# Designing a minibinder for cytochrome b562

The target is cytochrome b562 from Marinomonas.

Target sequence: MYKRLFIGALATFAISTNVMAHGACEARPLHDDMVGIQKKLKAMSGSLKSGDNEQAAINVEQVITLFKNAREQTPYLFVEKKLSGDELAKEMAEYQSVIDDTIVVFTSLETALENNDSAKIKSLMGQIGKQKHIGHSNFKADC

Starting binder sequence: DDDFMDLFRSIFQRLLNILERLGDEEAARQLRSMMSIFRRADDDDDDDDADAALFFLFAILMAGLDKLNLRGRRRRRR

The predicted pose of the binder on its target:
């Protein structure tokens, strides 16, 4: 496990979250959605490891609901940069498009879990391994 | 199209584009670095890899969205 690789990237993102509590206070609804999503993703991962597709699908549905809420929130970066008018509308459209595509990913996973489609579940999850070329465990923070 | 990685790649690129367009170059560099590490990381554990890969990919996604929501502004100059 290479500390410099994972600690540098993840710690920096986490530090931004903690340090920006003051700035984020004005736009807390999106922050709360992100915390909730992380919690539900953890629960989903546990359900998948235990082979409980029904519970995993419930966790995924909860994640989708939180992303739908996040879709309607304005990212604090846009407020900080004082976007307005057409510029704000353009950036909001792009942000919402990103969230919509994210929802598509989770909706496909939910459907596969609800149908107990083991081949589809493995296909959706195994495509990540193709990008690695070498194996599939590097996401255990041993990069 | 059921290609998970194409959707994630598109999502990450669009998050990156937003960060670059709005001038948060440190956040953009950090997201690029995470994406690069994701593509180059080694492993040798076969049974856990799909679950671990999915969790790590979602962690990167959440970090990118967090940059949009929080001021990653503590712009420390060297």
């Amino acid at each position: 496990m290479y500390k410099r690789l994972f600690i540098g990237a993840l710690a920096t993102f986490a530090i931004s979250t903690n340090v920006m509590a003051h700035g984020a206070c004005e736009a807390r609804p999106l922050h709360d959605d992100m915390v909730g999503i992380q919690k539900k993703l953890k629960a989903m991962s546990g359900s998948l490891k235990s082979g409980d597709n029904e519970q995993a699908a419930i966790n995924v549905e909860q994640v989708i609901t939180l992303f739908k809420n996040a879709r309607e929130q304005t990212p604090y970066l846009f407020v900080e940069k004082k976007l307005s008018g057409d510029e704000l509308a353009k950036e909001m459209a792009e942000y919402q498009s990103v969230i919509d595509d994210t929802i598509v990913v989770f909706t496909s996973l939910e459907t596969a879990l609800e149908n107990n489609d083991s081949a589809k579940i493995k296909s959706l999850m195994g495509q990540i391994g193709k990008q690695k070329h070498i194996g599939h465990s590097n996401f255990k923070a041993d990069c | 199209d059921d290609d998970f990685m194409d959707l994630f790649r598109s999502i990450f690129q669009r998050l990156l584009n937003i960060l670059e367009r709005l001038g948060d170059e440190e956040a953009a560099r950090q997201l690029r670095s995470m994406m690069s590490i994701f593509r180059r990381a080694d492993d040798d554990d076969d049974d856990d890899d799909a679950d671990a890969a999915l969790f790590f990919l979602f962690a990167i996604l959440m970090a990118g969205l967090d940059k949009l929501n929080l001021r990653g502004r503590r712009r420390r100059r060297r």

None of these binders has been made or assayed, so every structure and every effect on binding is a prediction.

## M5A and L65A

Problem: The starting binder is the first parent. What happens with M5A in its helix 1 and L65A in its helix 3?

Solution: Computed binding goes down, and the parent stays. Binder Met5 lies against target Gln127 and Ile128, and Leu65 against target Met34, Phe67 and Ile99. The mutant cannot be placed reliably, perhaps because alanine leaves too little nonpolar surface at one or both sites.

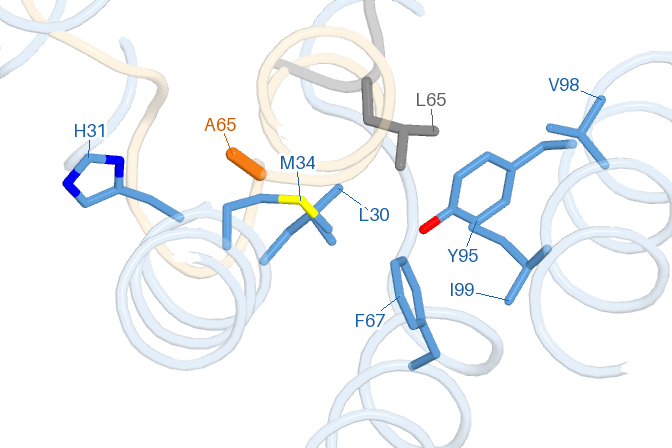
L65A, overlaid on the parent's pose, near target Met34, Phe67 and Ile99, with the old side chain gray, the new one orange and target residues blue. Only one of the repeated predictions is pictured each time, with dashes for its possible hydrogen bonds; the discussion ignores those that don't recur across predictions.

## A50P and D66F

Problem: How do A50P and D66F, both in helix 3, affect the complex?

Solution: Computed binding holds about level, so neither change is kept. Binder Asp66 only grazes target His31 and Met34, whereas phenylalanine rests on them and reaches Val35 and Gln38. Pro50 has less contact with target Met125 than alanine does, possibly offsetting that gain.

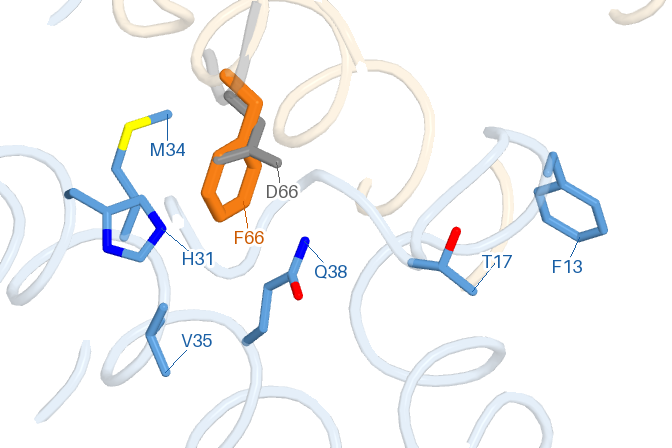
D66F with target His31, Met34, Val35 and Gln38.

## M5Y and L65F

Problem: What follows from M5Y in helix 1 and L65F in helix 3?

Solution: The modelled interface improves, and this mutant becomes the parent. Binder Phe65 keeps leucine's contacts with target Met34, Phe67 and Ile99 and adds Tyr95, Val98 and Thr102, suggesting that the ring better fills this largely hydrophobic pocket. Tyr5 trades target Gln127 and Ile128 for Gln131. Either change could contribute.

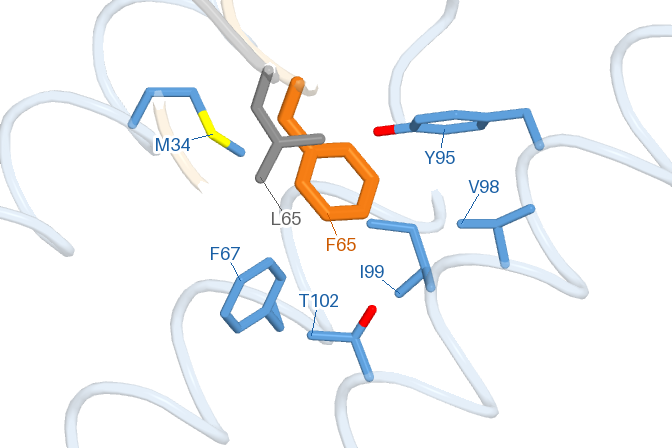
L65F among target Met34, Phe67, Tyr95, Val98, Ile99 and Thr102.

## F38W, R40M and L57R

Problem: Do the loop changes F38W and R40M, with L57R in helix 3, make a difference?

Solution: The prediction is roughly a tie, and the parent stays. Binder Arg57 preserves leucine's contact with target Ile128 and hydrogen-bonds to the backbone of Met125 and Ile128. Burying its charge may cancel that benefit. Neither Trp38 nor Met40 engages the target consistently.

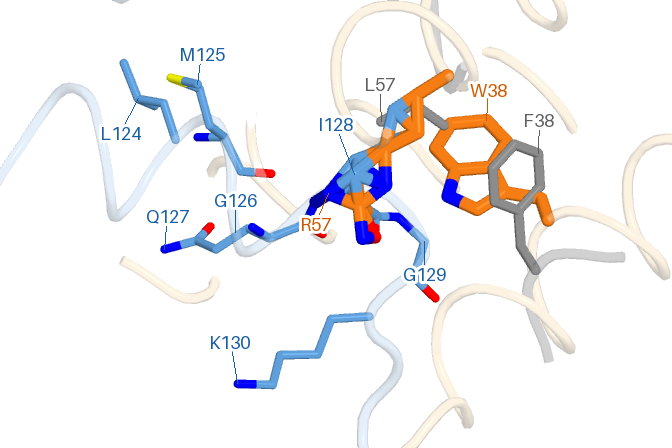
L57R and F38W, with target Met125 and Ile128.

## R39F and F65N

Problem: How does a mutant with R39F in a loop and F65N in helix 3 fare?

Solution: It falls far behind in the prediction and is dropped. No dependable pose emerges. Binder Arg39 only brushes target Gln131, while Phe65 fills the pocket around target Phe67 and Ile99. A small, polar asparagine probably suits that pocket poorly, though R39F may also hurt.

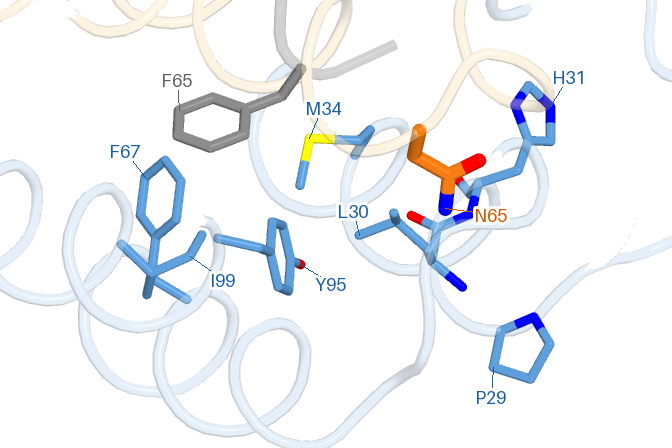
F65N, overlaid on the parent's pose, near target Met34, Phe67, Tyr95 and Ile99.

## R39F and F65W

Problem: What if R39F is paired with F65W?

Solution: Computed binding goes down sharply, again without a trustworthy pose, and the parent stays. Tryptophan may be too bulky for the pocket that holds binder Phe65. However, this mutant and the last share R39F, which could account for both results.

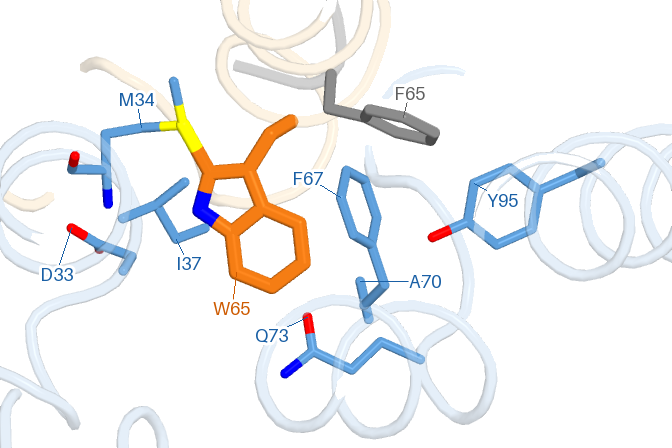
F65W with target Met34, Ile37, Phe67 and Tyr95.

## R40Q and L68N

Problem: What do R40Q in a loop and L68N in helix 3 do?

Solution: The pair is predicted to destabilize the complex and is discarded. Binder Leu68 nestles against target Pro75 and Tyr95, with backbone hydrogen bonds to Tyr76 and Leu77. Asn68 loses this grip as the binder moves, suggesting that a nonpolar side chain helps seat the backbone. Gln40 gives up only arginine's faint contact with target Gly129.

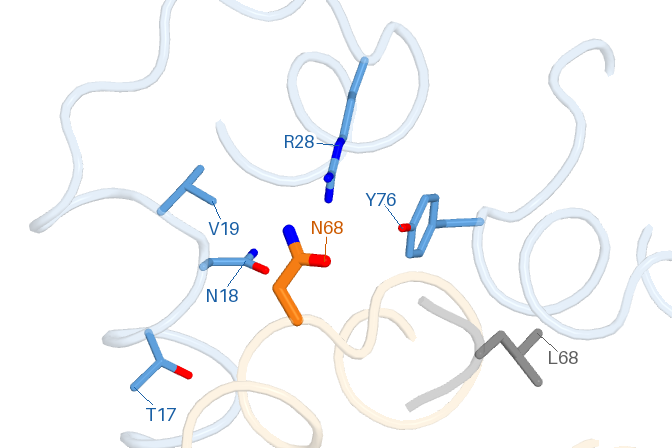
L68N near target Arg28 and Tyr76, with the parent overlaid on the new pose.

## R14N and D46W

Problem: How does the binder respond to R14N in helix 1 and D46W in a loop?

Solution: The modelled interface deteriorates, so the parent stays. Binder Arg14 forms salt bridges with target Glu94 and Asp101 and a hydrogen bond with Ser97. Shorter, uncharged asparagine retains only the contact with Val98, which probably explains the loss. Trp46 merely skims target Lys3.

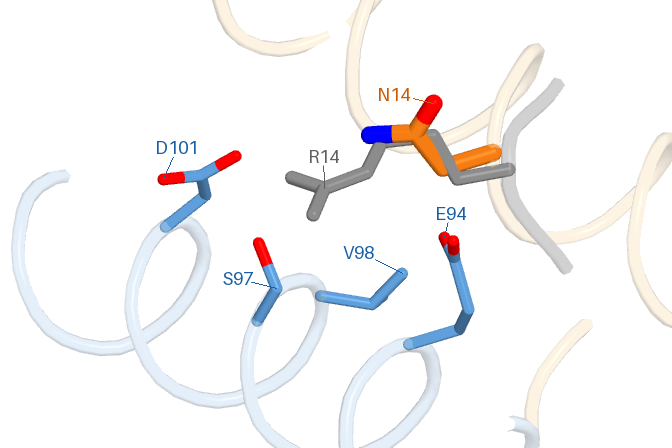
R14N with target Glu94, Ser97, Val98 and Asp101.

## F38A and A53I

Problem: Where does F38A in a loop, with A53I in helix 3, leave the design?

Solution: It comes out behind in the prediction and is set aside. The contacts explain little: binder position 53 touches target Ile128 either way, and position 38 has no lasting partner. The binder does shift, separating its Phe58 from target Met44.

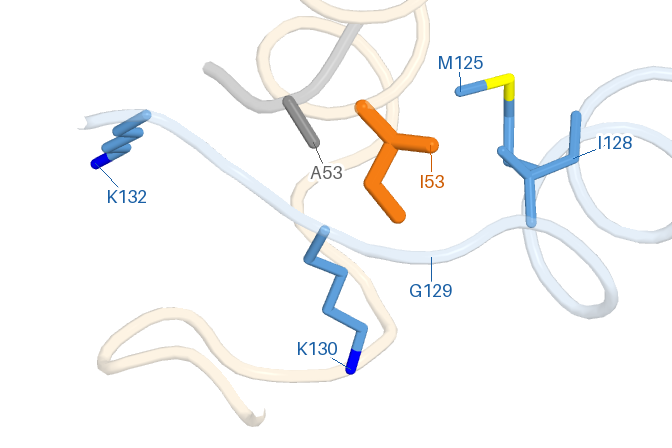
A53I near target Met125, Ile128 and Lys130.

## F55E and K67L

Problem: What is the effect of F55E and K67L in helix 3?

Solution: Computed binding goes up, making this the new parent. Neither old residue holds the target, nor does Leu67. Glu55 just reaches target Lys42 and Ser45, where its negative charge may be welcome. The gain could be indirect: the binder resettles, bringing its Leu61 against target Thr102 and Phe106, and its Tyr5 against Gln127.

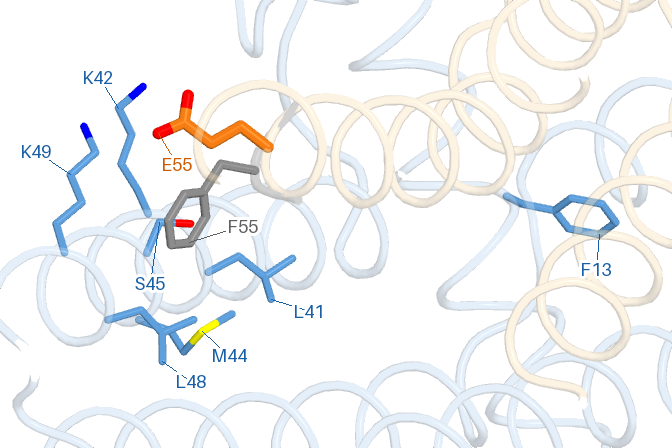
F55E near target Lys42, Ser45 and Lys49.

## R14Y and R21N

Problem: How do R14Y and R21N in helix 1 play out?

Solution: They are predicted to destabilize the complex, and the parent stays. Binder Tyr14 lies against target Glu94, Tyr95 and Val98 but cannot reproduce arginine's salt bridges. Asn21 loses the salt bridge to target Glu91. As with R14N, removing positive charge from this acidic surface is the likely cost.

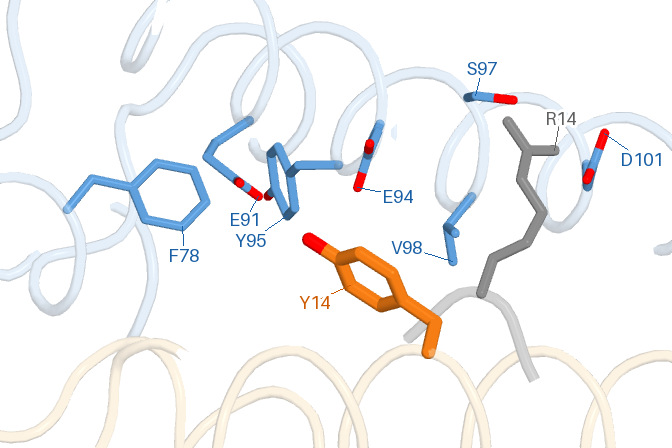
R14Y with target Glu91, Glu94, Tyr95, Val98 and Asp101.

## A52P, D66M and L70Q

Problem: What comes of A52P, D66M and L70Q, all in helix 3?

Solution: The mutant comes out ahead in the prediction and becomes the parent. Binder Met66 exchanges aspartate's hydrogen bond to target His31 for packing against Met34 and Gln38. Leu70 only grazes target His31, while Gln70 hydrogen-bonds to the backbone of Asp142. Position 52 remains free of the target. Binder Asp2 and Phe4 also gain backbone hydrogen bonds to target Gln127. Since D66F, paired with A50P, brought no gain, extra packing at 66 may not suffice.

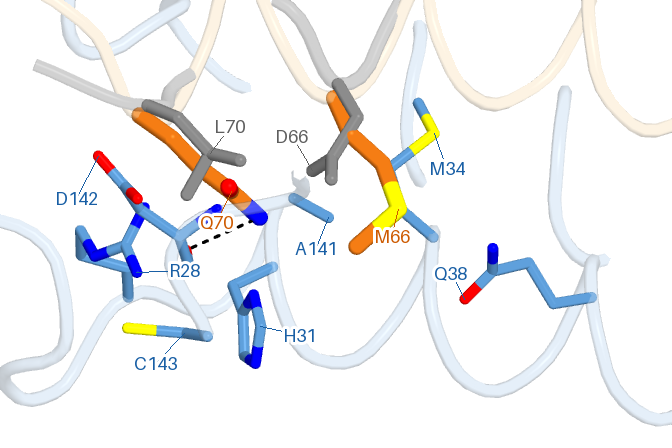
L70Q and D66M with target His31, Met34, Gln38 and Asp142.

## D2N and G72S

Problem: What happens with the loop changes D2N and G72S?

Solution: Computed binding is about unchanged, and the parent stays. Binder Asn2 loses aspartate's salt bridge to target Lys120 and its hydrogen bonds to Ser108 and Gln127. Ser72 turns glycine's faint contact with target Glu80 into a backbone hydrogen bond. Either these effects balance or both matter little.

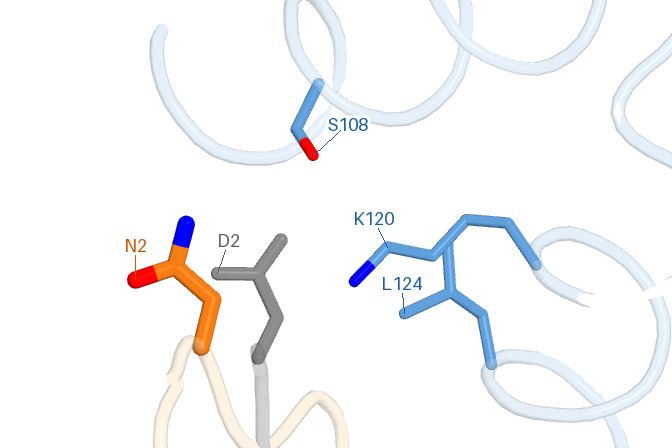
D2N with target Ser108, Lys120 and Leu124.

## D42A and R71P

Problem: How does the complex respond to D42A and R71P, both in loops?

Solution: The modelled interface deteriorates severely, and the mutant is dropped. Local contacts do not explain this: binder position 42 has no regular partner, and Arg71 and Pro71 only brush target Tyr76 and nearby residues. Proline may constrain the backbone unfavorably. The binder moves, and its Asp2 and Phe4 lose their hydrogen bonds to target Gln127.

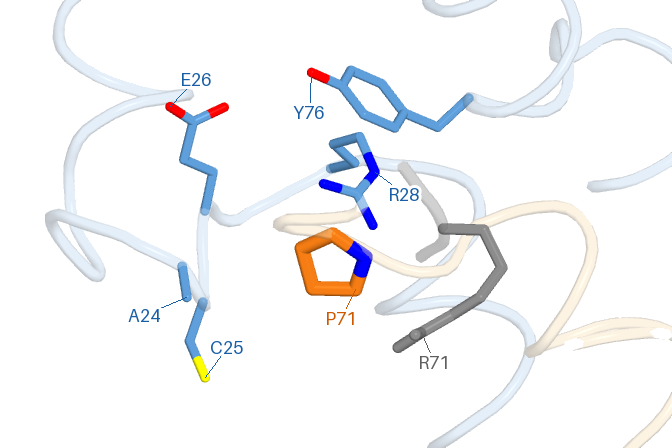
R71P near target Arg28 and Tyr76, with the parent overlaid on the new pose.

## I18E, A50G and A53G

Problem: What results from I18E in helix 1 with A50G and A53G in helix 3?

Solution: Computed binding goes down, so the parent stays. Binder Ile18 rests against target Phe78 and Glu94. Glutamate still reaches Phe78 but sits near target Glu91, which should repel it. The glycines loosen contact with target Met125, Ile128 and Lys130 and may weaken the helix. Any of these could be responsible.

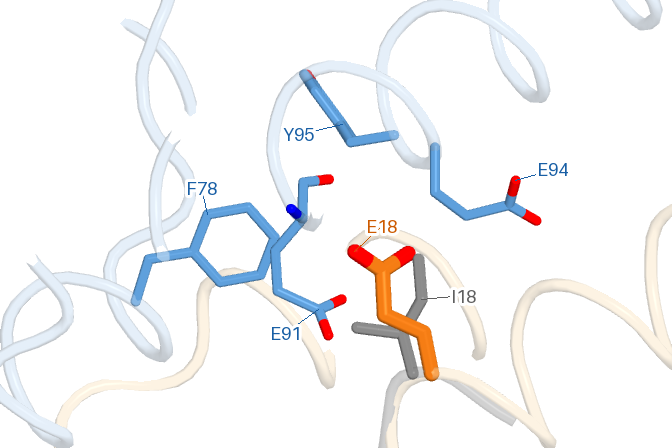
I18E with target Phe78, Glu91, Glu94 and Tyr95.

## D2N and R71P

Problem: What if the loop changes D2N and R71P are combined?

Solution: This mutant comes out behind in the prediction and is not kept. Binder Pro71 leans on target Tyr76, while Asn2 again loses aspartate's polar contacts. D2N was tolerated alongside G72S, whereas both R71P mutants decline, making proline the likelier cause.

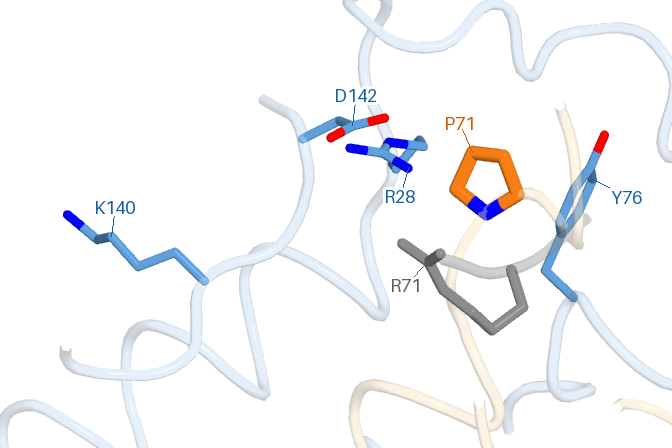
R71P with target Arg28, Tyr76 and Asp142.

## L7K and F8Y

Problem: What do L7K and F8Y in helix 1 bring?

Solution: They are predicted to destabilize the complex greatly, and the parent stays. Both binder positions touch target Val105 before and after, so contacts alone do not explain the drop. A charge and a hydroxyl may be costly beside this nonpolar residue. Binder Asp2 and Phe4 also lose their hydrogen bonds to target Gln127.

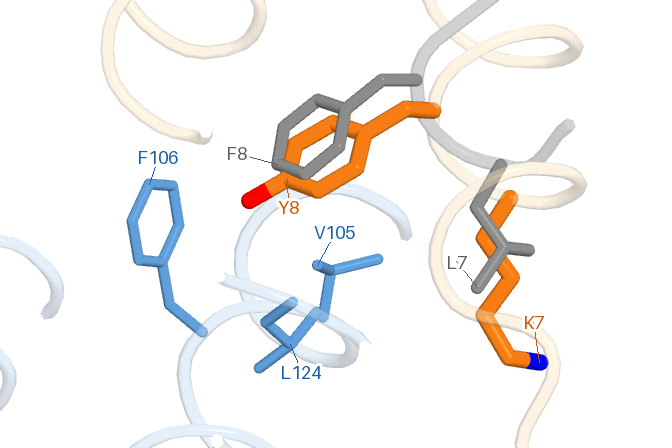
F8Y and L7K with target Val105, Phe106 and Leu124.

## A59S and N69S

Problem: How do A59S and N69S in helix 3 affect the design?

Solution: The modelled interface deteriorates, and the parent is retained. Binder Asn69 touches target Leu30 and hydrogen-bonds with Arg28 and the backbone of Tyr76. Serine keeps only the Leu30 contact, probably because it is too short to reach Tyr76. Position 59 stays clear of the target.

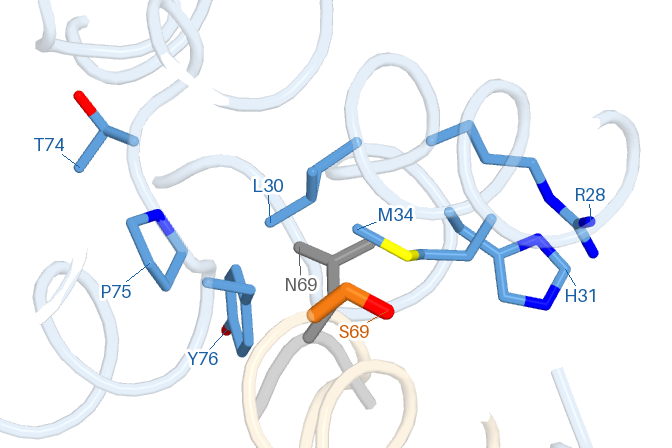
N69S with target Arg28, Leu30 and Tyr76.

## What this target wants from a binder

The best design carries M5Y, A52P, F55E, L65F, D66M, K67L and L70Q, and comes out far ahead of the start in the prediction.

Final binder sequence: DDDFYDLFRSIFQRLLNILERLGDEEAARQLRSMMSIFRRADDDDDDDDADPALEFLFAILMAGFMLLNQRGRRRRRR

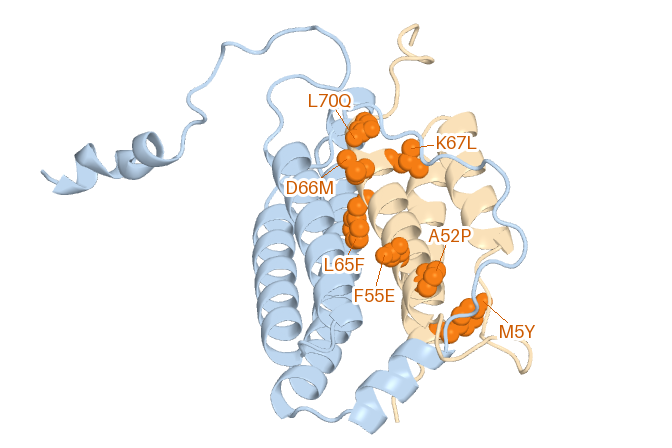
The final complex, with the target pale blue, the binder pale orange and side chains that differ from the start as orange spheres.

The predictions favor a hydrophobic face on binder helix 3. Phe65 occupies the pocket around target Met34, Phe67, Tyr95 and Ile99, flanked by binder Phe58, Leu61, Met62 and Met66. At the helix's end, they favor nonpolar Leu68 against target Tyr95, with Asn69 and Gln70 hydrogen-bonding to the target backbone.

On helix 1, they favor nonpolar residues at 7 and 8 against target Val105 and at 18 against Phe78. Arginines at 14 and 21 complement target Glu94, Asp101 and Glu91.

The predictions argue against removing those arginines, adding charge at 7 or 18, putting alanine, asparagine or tryptophan at 65, replacing Ala53 with glycine or isoleucine, and placing proline at 71. Every mutant combines changes, so these preferences for individual positions remain inferences.